The starting design is a helical minibinder of 82 residues, and its target is subunit D of 1,2-phenylacetyl-CoA epoxidase.

Target: MDVSKLNEKEKAVYDALAKVIDPELGVSLIDLGLIYKIDVDDQGVCKINWTLTTMGCPIIDVLTGSIYEAAMSIDGIKKCETKLVYYPQWTPDKMSREARMLLGIHL

Starting design: SDDEDIRQVFDFLQDPRDVWYIYDQKIKKLKKNPKSKKNRKKIKKLKAELKRTLRRMKRRMKKTLRKMSPKARRIYRLFMKR

All structures and binding outcomes here are computed, not measured.

The binder's first and third helices rest on a surface made mostly of loops. In helix 1, Phe10 packs against target Trp90, Pro92, Ile105 and Leu107, while Arg17 hydrogen-bonds to target Thr51 and the backbone of Leu52 and Tyr86. In helix 3, Phe79 lies against target Leu25, Thr53, Trp90, Leu103 and Ile105. Each mutant carries substitutions in the binder and is compared with the template, the best design so far.

## Positions 10 and 17

What does Phe10Leu + Arg17Gly do?

Prediction: A large loss, with no reliable pose. Leucine offers the patch around target Trp90 less surface than a ring, and glycine has no side chain to make arginine's hydrogen bonds. Either substitution could be responsible.

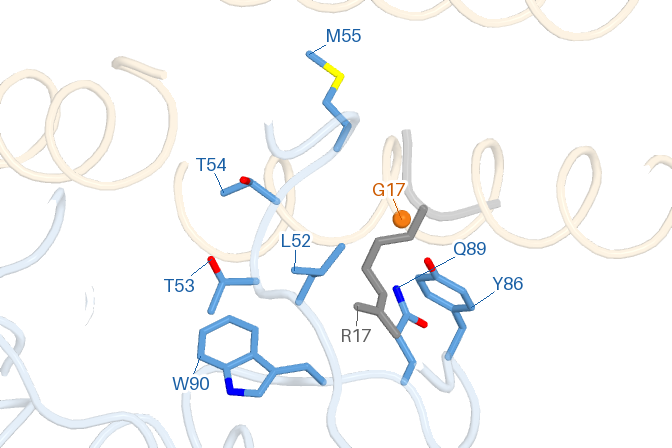
Arg17Gly near target Thr54, Met55 and Tyr86, with the old side chain gray, the new one orange and target residues blue. In every panel, a dashed line is a polar contact in that particular model; the description keeps to bonds found in a majority of the models.

## Position 78

How does Leu78Thr fare?

Prediction: It binds more weakly, and its placement is uncertain. Leu78 only grazes target Glu24, Leu25 and Leu103, so contacts explain little. Threonine is more polar and less suited to helices, which may unsettle helix 3.

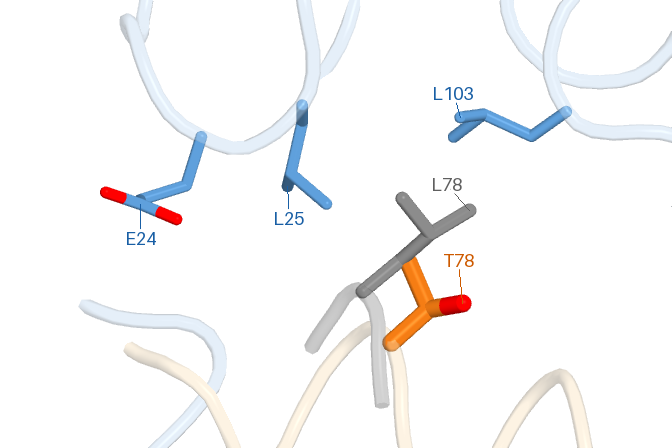
Leu78Thr beside target Glu24, Leu25 and Leu103.

## Position 16

What follows from Pro16Tyr?

Prediction: The mutant comes out ahead and becomes the template. Proline brushes target Thr54 and Met55, and tyrosine only brushes Met55, so removing a proline from helix 1 may matter more than direct contact. Elsewhere, binder Phe79 gains a backbone hydrogen bond to target Thr54 and Lys81 a salt bridge to target Glu24, while contacts with target Leu103 and Gly104 are lost.

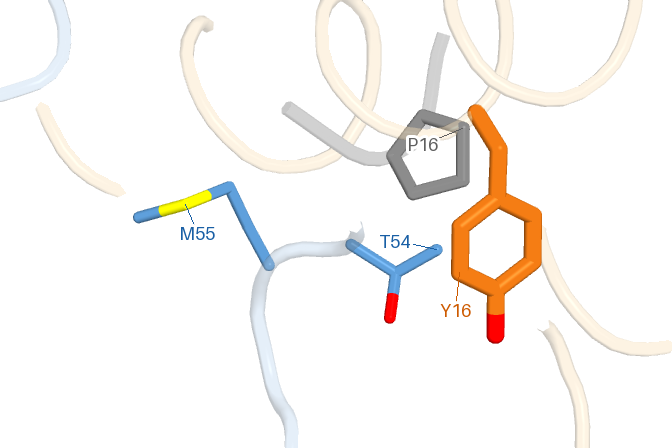
Pro16Tyr beside target Thr54 and Met55.

## Position 17

How does Arg17Tyr compare?

Prediction: It is inferior by the score. Tyrosine keeps the packing on target Met55 and adds Tyr86 and Gln89, trading a hydrogen bond to the Leu52 backbone for one to the Tyr86 backbone. However, binder Arg7, Tyr21 and Arg74 lose contacts, suggesting that the rigid ring shifts the fit.

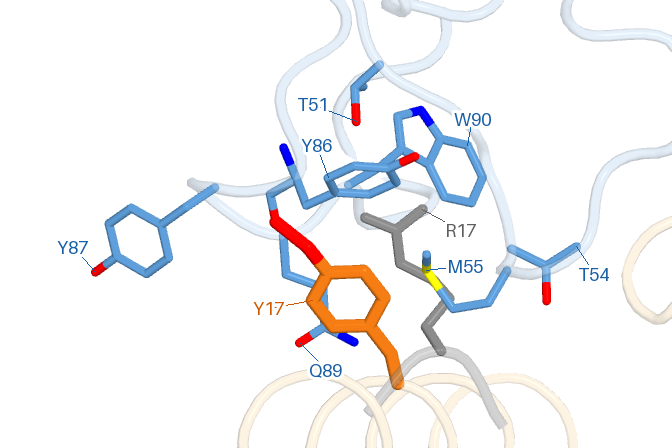
Arg17Tyr among target Met55, Tyr86 and Gln89.

## Position 14

What is the effect of Gln14Gly?

Prediction: Essentially none, and the template stays. Glutamine skims target Gln89 and Thr91, and glycine still skims Gln89. Nearby, binder Leu13 gains packing on target Thr54, while distant Arg82 loses target Asp22 and Cys57.

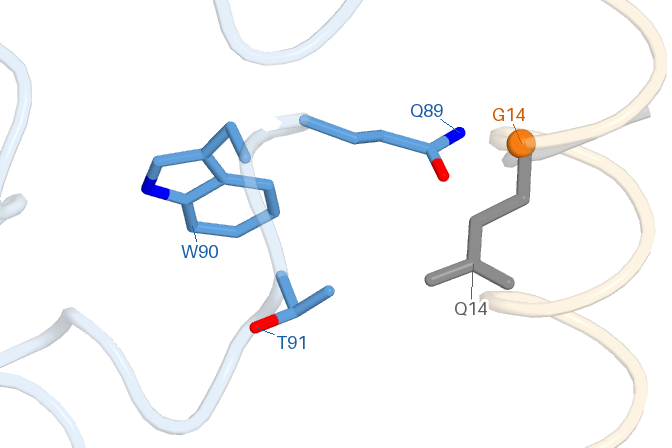
Gln14Gly near target Gln89 and Thr91.

## Position 71

Does Lys71Arg change anything?

Prediction: The two designs are about level, so lysine remains. Lysine hardly reaches target Gly104 and His106, whereas arginine packs on His106 and hydrogen-bonds to it. An added contact evidently need not improve a design.

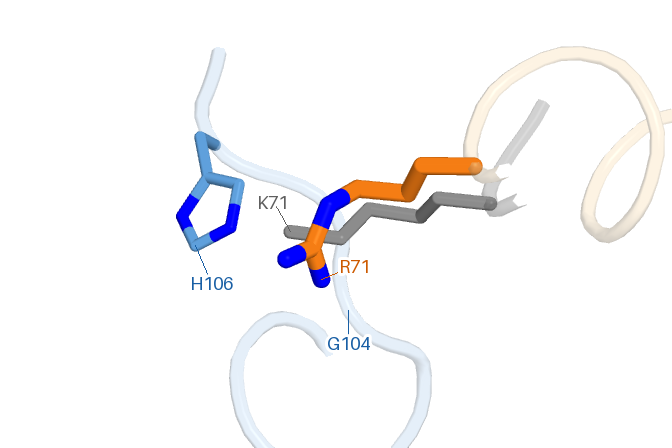
Lys71Arg beside target Gly104 and His106.

## Position 10

What happens with Phe10Met?

Prediction: Binding is far weaker, and no dependable pose emerges. Methionine is hydrophobic but slender and flexible, and probably cannot replace a flat ring against target Trp90, Pro92, Ile105 and Leu107.

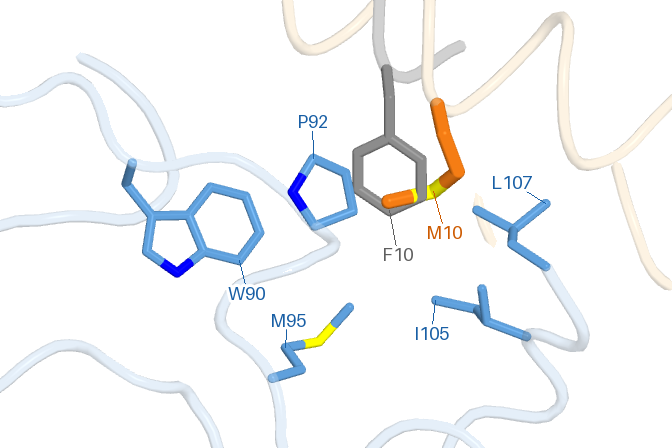
Phe10Met among target Trp90, Pro92, Ile105 and Leu107.

## Positions 78 and 79

Where does Leu78Gln + Phe79His stand?

Prediction: Far behind, with no trustworthy placement. Leu78 lies at the edge of target Leu25, and Phe79 packs on Leu25, Thr53, Trp90 and Ile105. Polar side chains probably suit this largely hydrophobic patch poorly, though their separate effects are unknown.

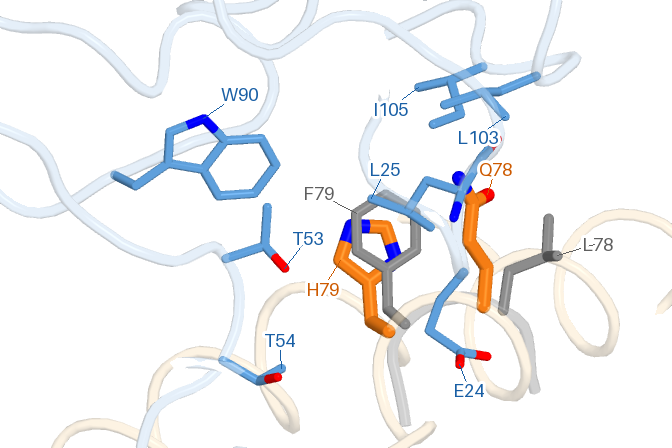
Leu78Gln + Phe79His, laid onto the template's pose, near target Leu25, Thr53, Trp90 and Ile105.

## Position 79

What about Phe79Leu?

Prediction: It binds much more weakly. Leucine packs on target Thr53 and forms a backbone hydrogen bond there, but loses phenylalanine's contacts with Leu25, Thr54, Trp90 and Ile105. Binder Phe10 also loses target Trp90, suggesting that the two rings support one shared hydrophobic cluster.

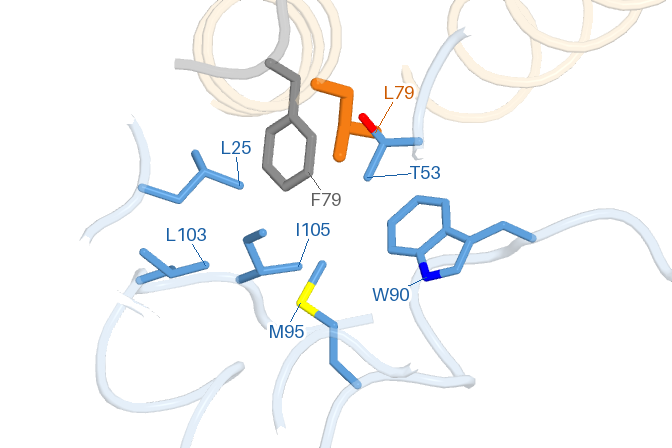
Phe79Leu among target Leu25, Thr53, Trp90 and Ile105.

## Position 10

How does Phe10Trp do?

Prediction: The result is a large loss, without a credible pose. Tryptophan is aromatic but may be too bulky for the space between target Trp90, Pro92, Ile105 and Leu107. Together with the methionine result, this suggests that the site selects for shape as well as hydrophobicity.

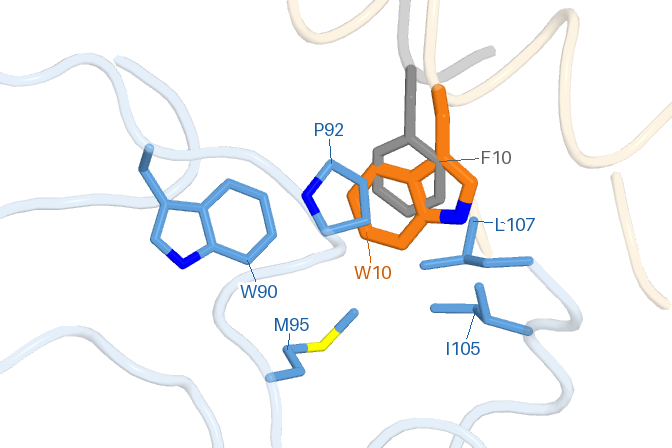
Phe10Trp among target Trp90, Pro92, Ile105 and Leu107.

## Position 74

What does Arg74Lys bring?

Prediction: No appreciable change, and arginine stays. Its hydrogen bond to the target Leu103 backbone disappears, and lysine finds no lasting contact. That bond appears to contribute little.

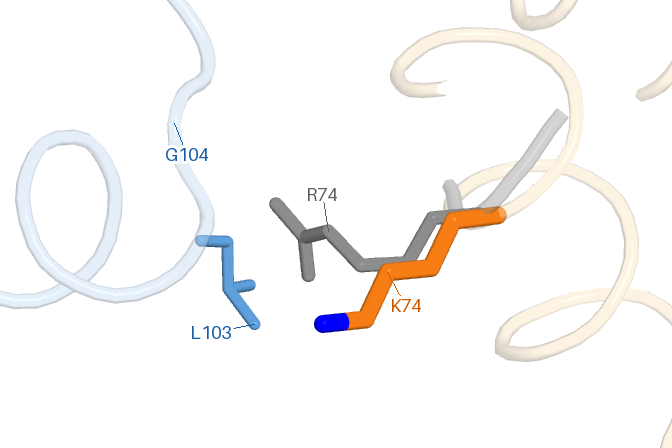
Arg74Lys near target Leu103 and Gly104.

## Positions 18 and 71

How does Asp18His + Lys71Asn compare?

Prediction: It is superior by the score and becomes the template. Position 18 gives up a hydrogen bond to target Gln89 and merely brushes Tyr87. Asn71 hydrogen-bonds to the target Gly104 backbone, which lysine only grazed, and binder Leu78 now packs on target Leu25. A short amide may suit that loop, but neither substitution can be credited alone.

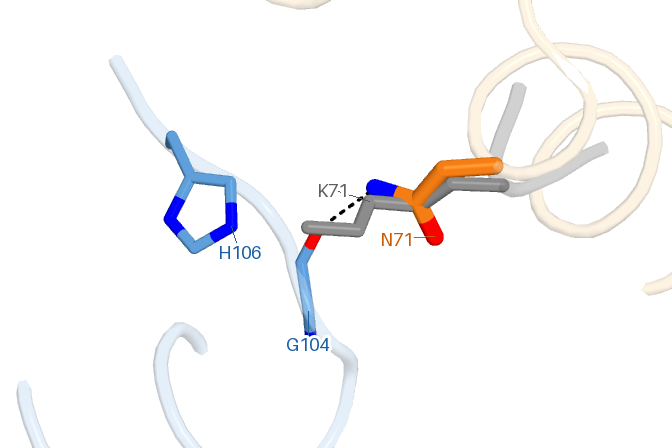
Lys71Asn beside target Gly104 and His106.

## Position 14

What does Gln14Gly do in this template?

Prediction: It is again about even, and glutamine is kept. Gln14 now has packing and a backbone hydrogen bond with target Gln89, while glycine only skims Gln89 and Tyr86. Even these closer contacts seem dispensable.

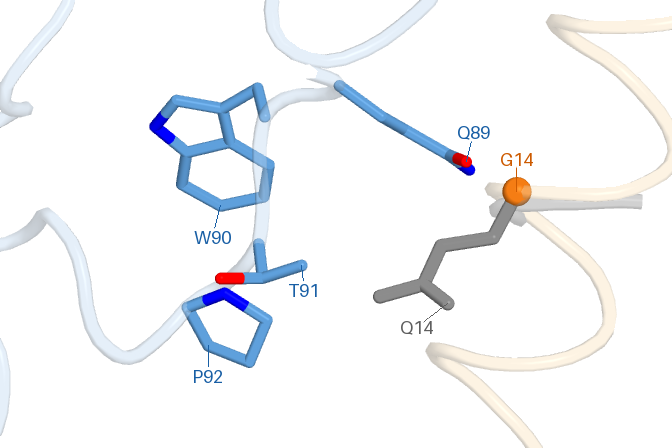
Gln14Gly near target Gln89, Trp90 and Thr91.

## Position 17

What comes of Arg17Asn?

Prediction: The mutant binds more tightly and is the new template. Arginine hydrogen-bonds to target Thr51 and the Leu52 backbone. Asparagine instead bonds to the backbone of Thr53 and Met55 and packs on Met55, while binder Arg82 gains target Pro58. A compact amide, able to donate and accept hydrogen bonds, may fit this loop better than arginine or tyrosine.

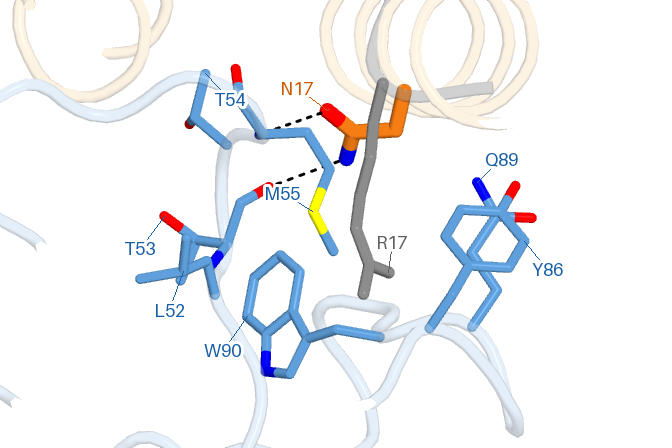
Arg17Asn beside target Leu52, Thr53 and Met55.

## Positions 6 and 81

How does Ile6Lys + Lys81Arg fare?

Prediction: It falls behind. Position 6 trades packing on target Leu107 for a hydrogen bond to the His106 backbone, and position 81 loosens its contact with target Glu24. Binder Phe10 also loses target Trp90, and Asn71 its bond to target Gly104. Reduced hydrophobic packing is a plausible cause, but either substitution may contribute.

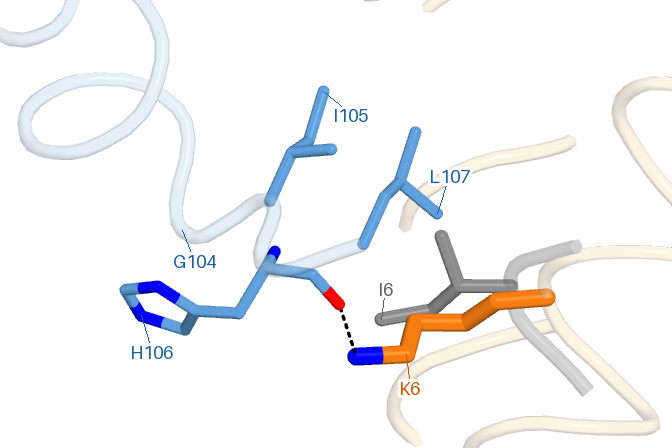
Ile6Lys near target His106 and Leu107.

## Position 74

What does Arg74Lys do in this template?

Prediction: The outcome is practically unchanged, so it is not adopted. The hydrogen bond to the target Leu103 backbone vanishes again, with no steady contact from lysine. Binder Phe79 gains packing on target Leu103, while Arg82 loses target Pro58.

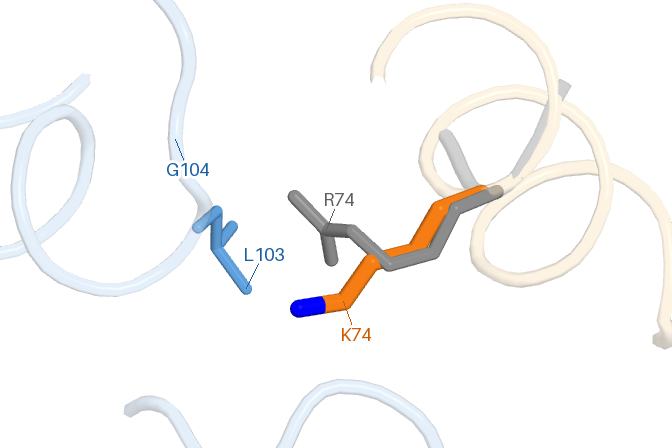
Arg74Lys beside target Leu103 and Gly104.

## The resulting design

The best design carries Pro16Tyr + Arg17Asn + Asp18His + Lys71Asn. It is predicted to bind much more tightly than the start, with a confidently modelled interface.

Final design: SDDEDIRQVFDFLQDYNHVWYIYDQKIKKLKKNPKSKKNRKKIKKLKAELKRTLRRMKRRMKKTLRKMSPNARRIYRLFMKR

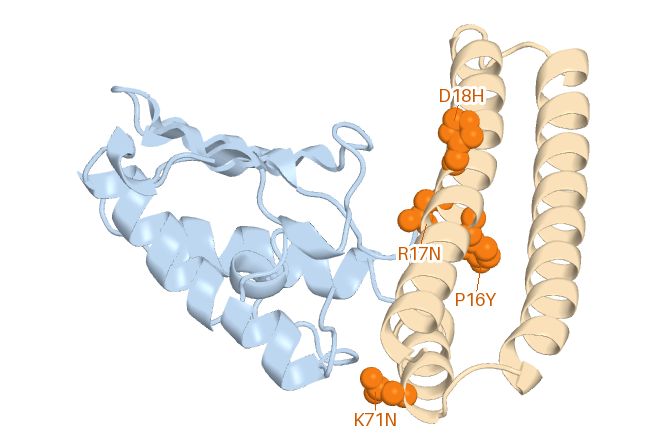
The final complex, with the target pale blue, the binder pale orange and side chains that differ from the start as orange spheres.

## What this target wants

The predictions favor phenylalanine at binder positions 10 and 79, both packed against target Trp90 and Ile105. Methionine or tryptophan at 10 and leucine at 79 bring large predicted losses. Around this core, the favored design keeps hydrophobic Ile6 on target Leu107, Ile75 on Ile105 and Leu78 on Leu25. Every mutant with a polar residue at 6, 78 or 79 falls behind, though only Leu78Thr is tested alone.

Along target Thr53 to Met55, the predictions favor tyrosine over proline at binder position 16, and a short amide at 17, where tyrosine is best avoided. Asn71, bonded to the target Gly104 backbone, is favored together with His18. Binder positions 14 and 74 tolerate the substitutions tried. Overall, the predictions reward closely fitted rings and compact hydrogen bonding to the loop backbone more than simply adding contacts.